# Editing a helical minibinder against a ricin B lectin domain

A valine on a strand of the target lay beneath a cluster of binder side chains, forming a hydrophobic patch in a site otherwise rich in loops and accessible backbone. The target was a ricin B lectin domain-containing protein from Streptomycetaceae, and the binder was a 73-residue helical miniprotein. All structures and binding outcomes here were computed, not measured.

Target sequence: MRTRKGSALLAATVTVGMAALGLSQTASAATTTGAPTVIDVTSMSQIPTMHSKPAGQAVATATYRVTMRSNHGGQCLDGDLNGIGNNGAKVQLWGCNGWDNQTWIWVPDAARGAGWYTILNAHGGQCLDGDLGRIGTNGDTVWLWSCNNWDNQAWGWNGSVLVNRNGGQCLDGDLGRIGTNGDTVWLWGCNGWDNQAWTLYQA

Starting binder sequence: MLEEILEEFKEEAKSAKNEEELQRAYIQALSKLYGANYGGDGSGVNLNLTEEEIDEQIEKPAYYFEKYAKKFE

Computed backbone of the complex, before any changes:
Amino acid sequence: MRTRKGSALLAATVTVGMAALGLSQTASAATTTGAPTVIDVTSMSQIPTMHSKPAGQAVATATYRVTMRSNHGGQCLDGDLNGIGNNGAKVQLWGCNGWDNQTWIWVPDAARGAGWYTILNAHGGQCLDGDLGRIGTNGDTVWLWSCNNWDNQAWGWNGSVLVNRNGGQCLDGDLGRIGTNGDTVWLWGCNGWDNQAWTLYQA
Amino acid sequence: MLEEILEEFKEEAKSAKNEEELQRAYIQALSKLYGANYGGDGSGVNLNLTEEEIDEQIEKPAYYFEKYAKKFE
């Protein structure tokens, strides 16, 4: 999506994603090879890695420590502290507060290729996971689960949208509840709406 | 505990037969490191590491991940 050509102003969002838009990495139609429903690979390289020390460190691990904000209303993706530590812990939208249950560790998935990530919640180390029992239907559960490197824990990122590799659905904030703490996040058929679009901030 | 997580990862990474096995071992090591900070590794101990301290811990498996990933280039 493009704001007005010649728009001189950053409207209200301060993100590494804003810099990505300035680098013209938007709207790429390229589809990553080897994934049945992969959405276009875009500009993850514009988010500093969490292991990148300012002094040019010898270790070049590409993990990213981020906050994930819904483009519809700006709430943060949040692992529910009441459930964290157990399989099936709730994932939701919540007012951004800087806590580590709203911090997500994105780890490039070399085996699945460019644009694929495993995403861990920093509070407790569980993985973002699409419920295998309901894959393929709108409203499928997204939760935190023990990391197992299966396709339902692999996420394709195109600079805006997250796609679950198992079934090809998008991470989606429920429009019926957006704006309240505890809003539902689930898997839904990808539709290009802003409740399926996310902006990443360095955490 | 943190040393045990790293040593387990080093052994798994060294013996990984392909990128998938290496990737799985790496993800599980990171999961355990973050879990240990919260106490979710089954120990009942919450280390309460700061962001800087956990960043230092994750650099260790990252080094060995890079080292052993070269087997598959």

The binder's second helix supplied most of the interface. Its Tyr26, Ile27 and Leu30 gathered around that valine, target Val107, while its Gln23, Gln28 and Ser31 hydrogen-bonded to the target's backbone. From the third helix, Glu51 formed a salt bridge with target Arg65. Each variant was made from, and compared with, the best design so far, called the working design.

## E19L and S31L

Of the starting design and the E19L/S31L variant, the better predicted binder was the starting design, by a wide margin. On helix 2, Glu19 had rested against target Ala111, and Ser31 had hydrogen-bonded to the backbone of target Gly125 beside Cys147. The variant could not be placed reliably. Leucine at 31 removed a hydroxyl and added bulk close to the target, a plausible cause, although the edits were not separated.

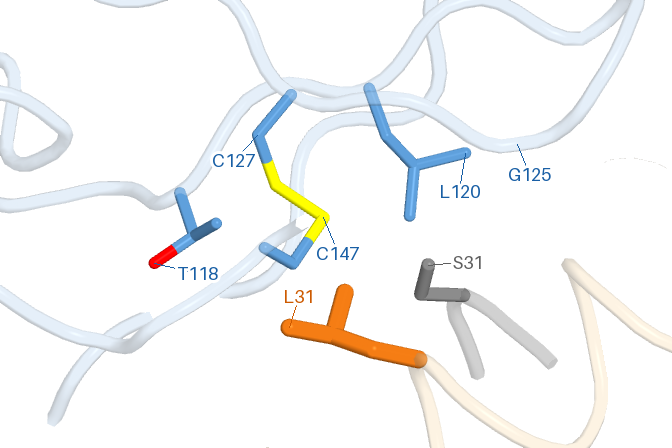
S31L, with the old side chain in gray, the new one in orange and target residues, including Leu120, Gly125 and Cys147, in blue. The close-ups each come from a single predicted structure, whose polar contacts are dashed; the text goes by what most predictions agree on, which may be fewer bonds.

## L30F and E59A

L30F with E59A was predicted to make a looser binder than the working design. Leu30 on helix 2 had met target Val107, whereas Glu59 on helix 3 had only grazed target Lys53 and Val59. No dependable arrangement of the complex emerged. Because position 30 was the more central, a poorly accommodated phenyl ring seemed the likelier explanation.

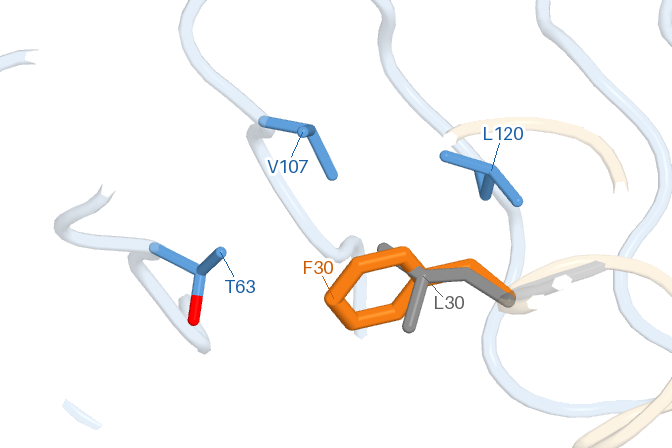
L30F beside target Thr63, Val107 and Leu120.

## L30R and I58L

The L30R/I58L variant's modelled binding fell far short of the working design's. Binder Leu30 had covered target Val107, and Ile58 on helix 3 had brushed target Thr63, but the new contacts were too uncertain to describe. Burying a charged arginine against a hydrophobic surface is usually costly and may have been so here, though I58L could have contributed.

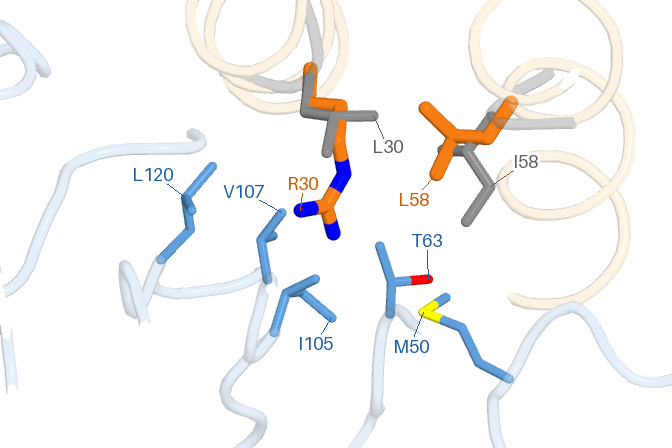
L30R and I58L, laid onto the earlier design's pose, near target Met50, Thr63, Ile105 and Val107.

## E19I and Q23N

Following E19I and Q23N, the complex was predicted to be about equally stable, and neither edit was kept. Binder Ile19 touched target Ala110 as well as Ala111. Binder Gln23 had hydrogen-bonded to the backbone of target Pro108 and Ala110, while the shorter Asn23 bonded to target Asp109 and Asn149. The binder shifted, moving its Tyr38 from target Ile84 and Gly124 to Asp100 and Ala122. The tie could have reflected either harmless edits or opposing effects.

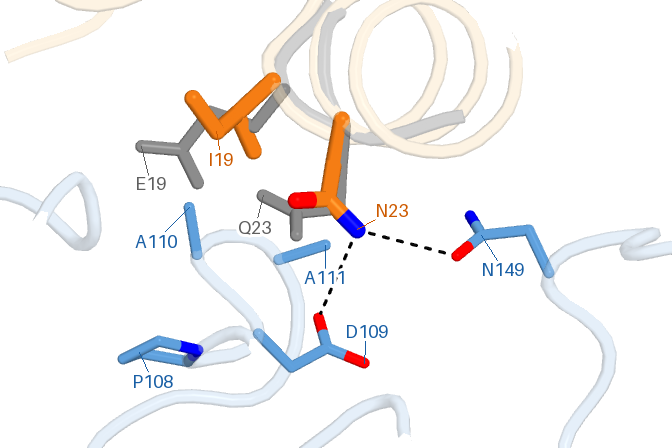
E19I and Q23N near target Pro108 to Ala111 and Asn149, with the old binder laid onto the new pose.

## Q23N

The Q23N variant's predicted affinity decreased. Binder Asn23 bonded to target Asp109 but lacked glutamine's bonds to the loop backbone, and as the binder shifted, its Ser31 lost contact with target Cys147. Asparagine, a methylene shorter, apparently could not span the same gap. Since the same edit had been tolerated alongside E19I, the hydrophobic residue at 19 had probably compensated for it.

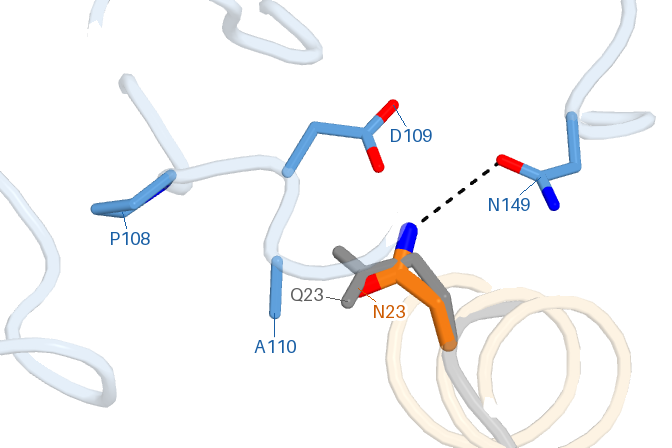
Q23N near target Pro108, Asp109, Ala110 and Asn149, with the old binder laid onto the new pose.

## S31F and Y38T

Between the working design and the S31F/Y38T variant, the prediction strongly favored the working design. Binder Ser31 had bonded to target Gly125, and Tyr38, at the end of helix 2, had leaned on target Ile84, His123 and Gly124. The variant found no convincing position on the target. As with S31L, a large residue had replaced the serine, which cast suspicion on position 31 without isolating it.

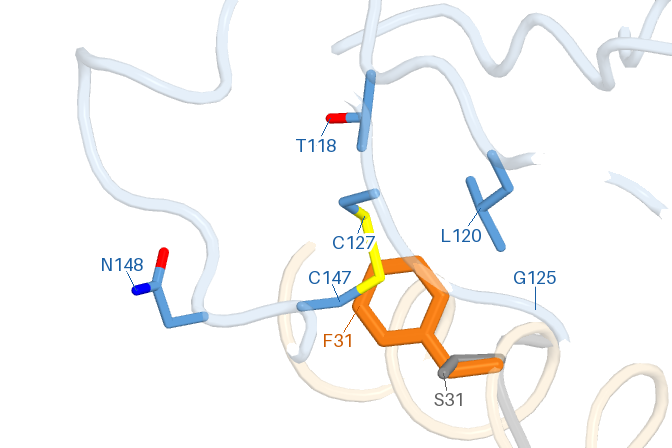
S31F, laid onto the earlier design's pose, among target Thr118, Leu120, Gly125, Cys127 and Cys147.

## E59Q

E59Q was predicted to leave the binder neither tighter nor looser, and it was not retained. Binder Glu59 had skimmed target Lys53 and Val59, while Gln59 made no lasting contact, so the charge seemed to matter little. In the shifted complex, binder Tyr38 gained a hydrogen bond to target Asp100 and left target Ile84 and Gly124, with no net benefit.

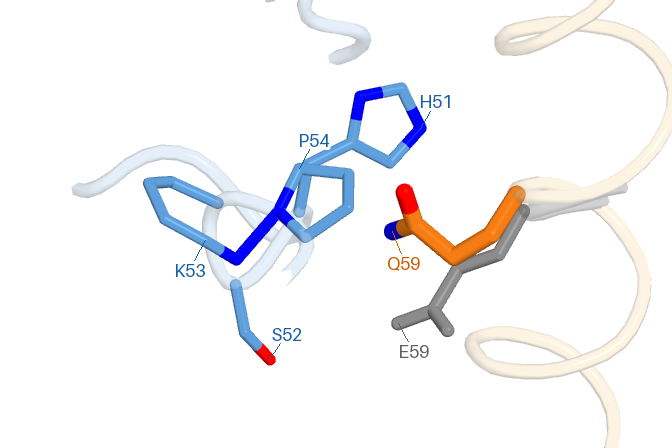
E59Q near target His51, Ser52, Lys53 and Pro54.

## G40L

The G40L variant's computed binding outperformed the working design's, and it became the new working design. Gly40, in the binder loop after helix 2, had made no consistent contact. Leu40 reached target Gly85 and Gly124. Glycines leave their backbone open to approach, and leucine probably helped by covering that surface.

The binder also shifted, its Phe65 meeting target Thr61, its Glu51 losing close packing with target Arg65, and its Tyr38 bonding to target Asp100. That bond had appeared with E59Q without a gain, making it a less likely explanation.

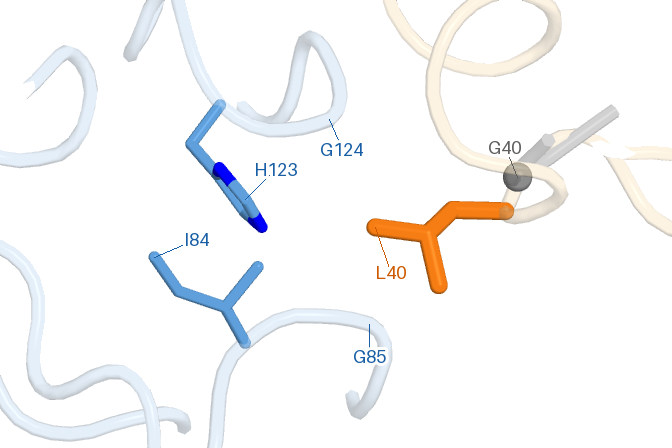
G40L beside target Ile84, Gly85, His123 and Gly124.

## S31T

Following S31T, the modelled complex was far less stable. Binder Ser31 had fitted against target Cys147 while bonding to the Gly125 backbone; with threonine, no trustworthy binding geometry remained. Threonine keeps the hydroxyl and adds only a methyl group, so the position appeared to have almost no spare room. Crowding would also explain the variants that carried leucine or phenylalanine there.

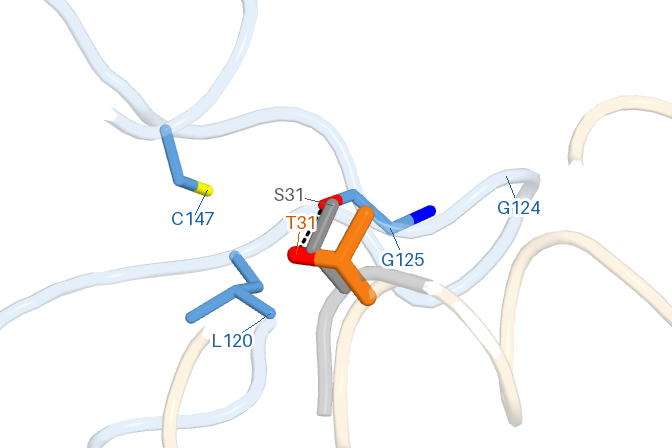
S31T among target Leu120, Gly124, Gly125 and Cys147.

## E19V and A69L

The E19V/A69L variant's predicted affinity increased, and both edits were carried forward. Binder Val19 touched target Ala110 and Ala111, where glutamate had reached only Ala111. On helix 3, Leu69 extended to target Ala110, which Ala69 had not reached, and Glu51 settled back against target Arg65. Aliphatic side chains plausibly suited the methyl groups of the target's alanines. This agreed with the earlier hint from E19I, but neither edit could be credited alone.

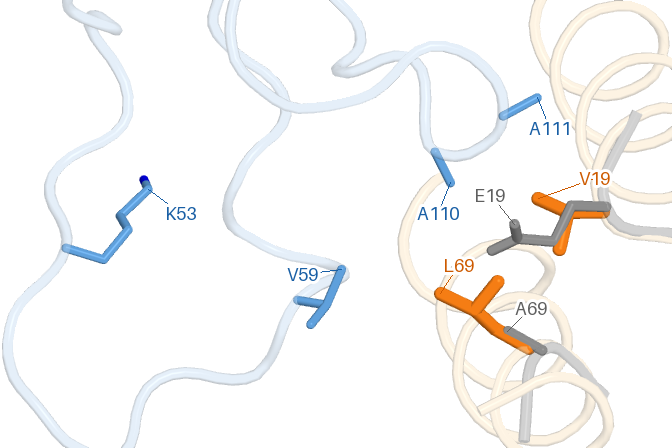
E19V and A69L with target Lys53, Val59, Ala110 and Ala111.

## Q23N and E51D

Of the working design and the Q23N/E51D variant, the working design was the better predicted binder. Binder Asn23 bonded to the backbone of target Ala110 and to Asn149, but lost the bond to Pro108. Binder Asp51 preserved the salt bridge with target Arg65 and also touched target Lys5. Because Q23N had already been unfavorable alone, the shortened amide was the more probable cause.

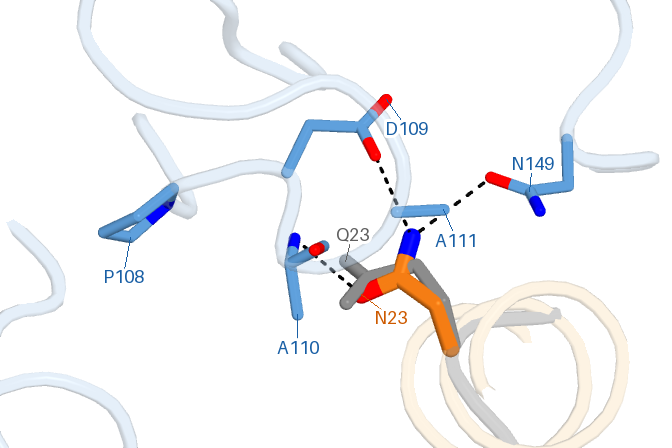
Q23N near target Pro108, Ala110 and Asn149, with the old binder laid onto the new pose.

## Y26H

Y26H was predicted to make a much looser binder. Tyr26 on helix 2 had lain against target Val107, whereas His26 scarcely reached it. The smaller, more polar ring presumably left part of the hydrophobic patch uncovered.

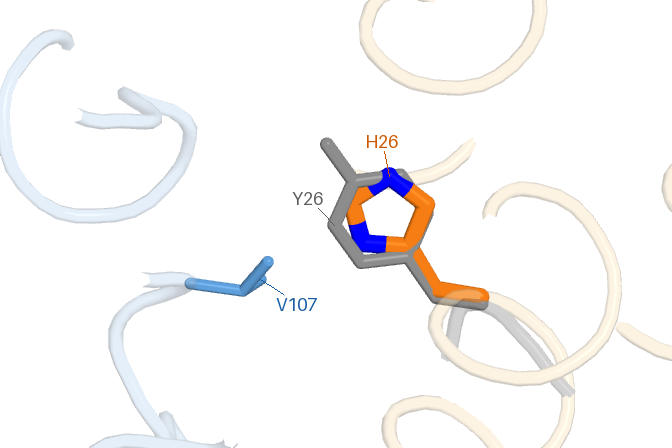
Y26H beside target Val107, with the old binder laid onto the new pose.

## Y26V

The Y26V variant's computed binding greatly underperformed the working design's. Binder Val26 lost the contact with target Val107. Elsewhere, binder Ser31 and Glu51 lost their packing against target Cys147 and Arg65, respectively. Valine is hydrophobic but short, so together with Y26H this suggested that position 26 needed the reach and broad surface of a large ring.

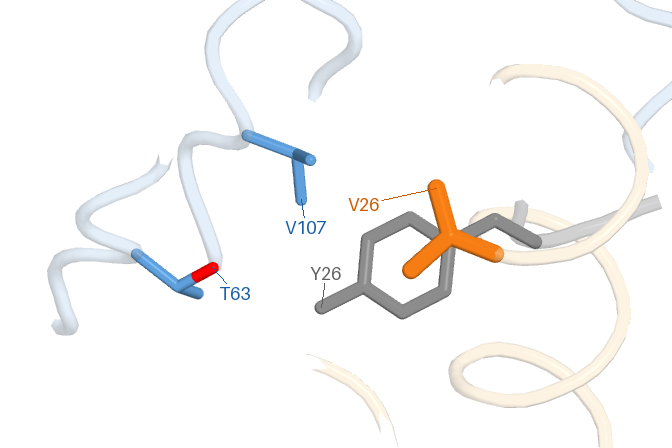
Y26V near target Thr63 and Val107.

## Y38T and E51W

Following Y38T and E51W, the complex was predicted to be more stable, and both edits entered the working design. Binder Thr38 gave up tyrosine's hydrogen bond to target Asp100, stayed against His123 and bonded to the Gly124 backbone. Binder Trp51 lost the salt bridge but spread across target Arg65, Asp100, Thr103 and Ala122. Binder Leu40 also gained contact with target Ile84 and His123.

An indole ring can lie favorably against arginine, and the smaller residue at 38 may have made room for it near target Asp100. The gain belonged to the pair, since neither edit was tried alone. Threonine's acceptability here further implicated S31F in the earlier S31F/Y38T result.

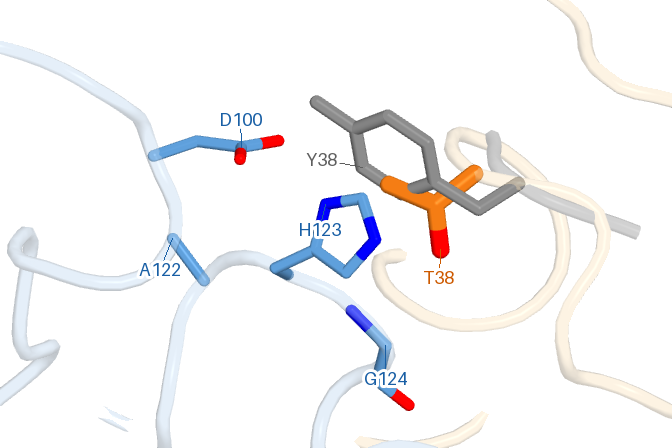
Y38T beside target Asp100, Ala122, His123 and Gly124.

## L2A and Y68F

The L2A/Y68F variant's predicted affinity was about maintained, and the working design stayed unchanged. Neither position 2 on helix 1 nor position 68 on helix 3 engaged the target steadily, before or after editing, which was consistent with the lack of effect.

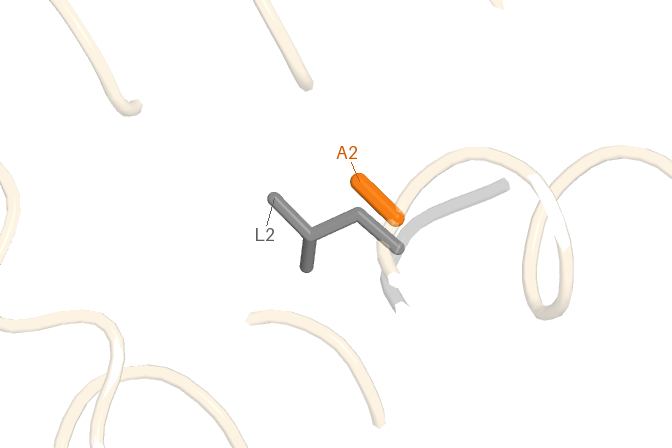
L2A, with the old binder laid onto the new pose and no target residue near enough to be drawn.

## E59A

Of the working design and the E59A variant, neither was clearly the better predicted binder, so the edit was not kept. Binder Glu59 by now had no persistent partner, and Ala59 only brushed target His51. Like E59Q, this marked the position as tolerant. It also pointed to L30F as the liability in L30F/E59A, although the surrounding design had since changed.

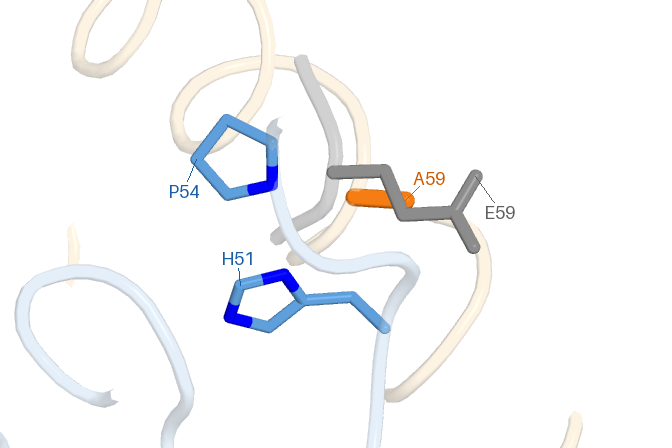
E59A near target His51 and Pro54.

## V19Y

V19Y was predicted to loosen binding relative to the working design. Binder Tyr19 kept contact with target Ala111 but not Ala110. Target Ala110 also lost its hydrogen bond from binder Gln23 and its contact with binder Leu69. The bulky ring may have held the loop away, whereas valine and isoleucine had fitted against both alanines.

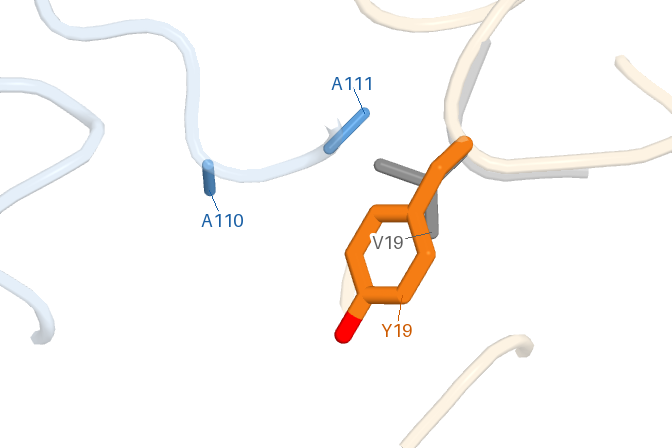
V19Y beside target Ala110 and Ala111.

## E20D and L30P

The E20D/L30P variant's modelled binding fell far below the working design's. On helix 2, Asp20 exchanged glutamate's contact with target Ala111 for a hydrogen bond from its own backbone to target Asn149. Binder Pro30 touched target Leu120 instead of Val107, and binder Leu40 lost target Ile84. Proline strains a helix and here also withdrew from the central valine, so it was the likelier cause, though not tested alone.

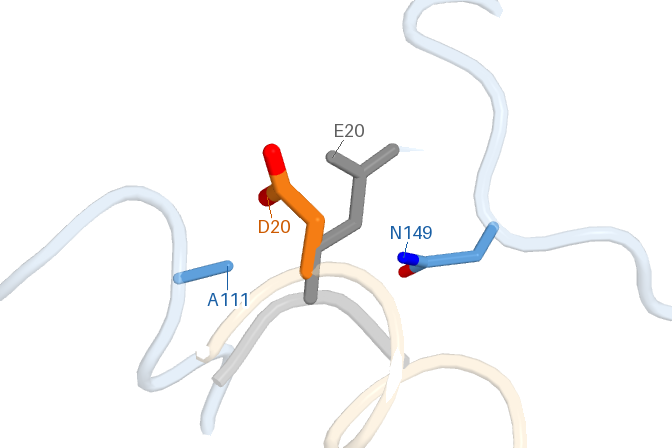
E20D near target Ala111 and Asn149.

## The resulting design

The best design overall carried E19V, Y38T, G40L, E51W and A69L. It was predicted to bind far better than the starting design, and its interface was modelled with confidence.

Final binder sequence: MLEEILEEFKEEAKSAKNVEELQRAYIQALSKLYGANTGLDGSGVNLNLTWEEIDEQIEKPAYYFEKYLKKFE

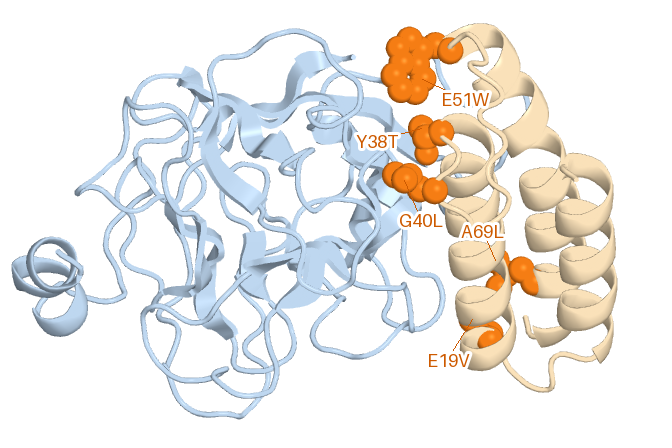
The whole final complex, with the target in pale blue, the binder in pale orange and side chains that differ from the start as orange spheres.

## What this target wants from a binder

The predictions favored a helix that covered target Val107 with a large aromatic residue at binder position 26 and aliphatic residues at 27 and 30. Beside this patch they favored closely fitted bonds to the target's backbone: a full-length glutamine at 23 for target Pro108 and Ala110, and a small serine at 31 for target Gly125. Binder Ile27, Gln28 and Tyr34 also carried the interface, but alternatives were never tried.

The predicted gains came around that core. They involved leucine at binder position 40 against the target's glycine-bearing loops, valine at 19 with leucine at 69 around target Ala110 and Ala111, and threonine at 38 with tryptophan at 51 over the surface from target His123 to Arg65. In the final model, binder Asp55 supplied a salt bridge to that arginine. Binder positions 2, 59 and 68 were indifferent to the edits tried.

The predictions argued against enlarging binder Ser31 even by a methyl group, shrinking Tyr26, shortening Gln23 or placing a bulky ring at 19. They also disfavored every variant with an aromatic, charged or helix-breaking residue in place of Leu30, although each of those carried a second edit.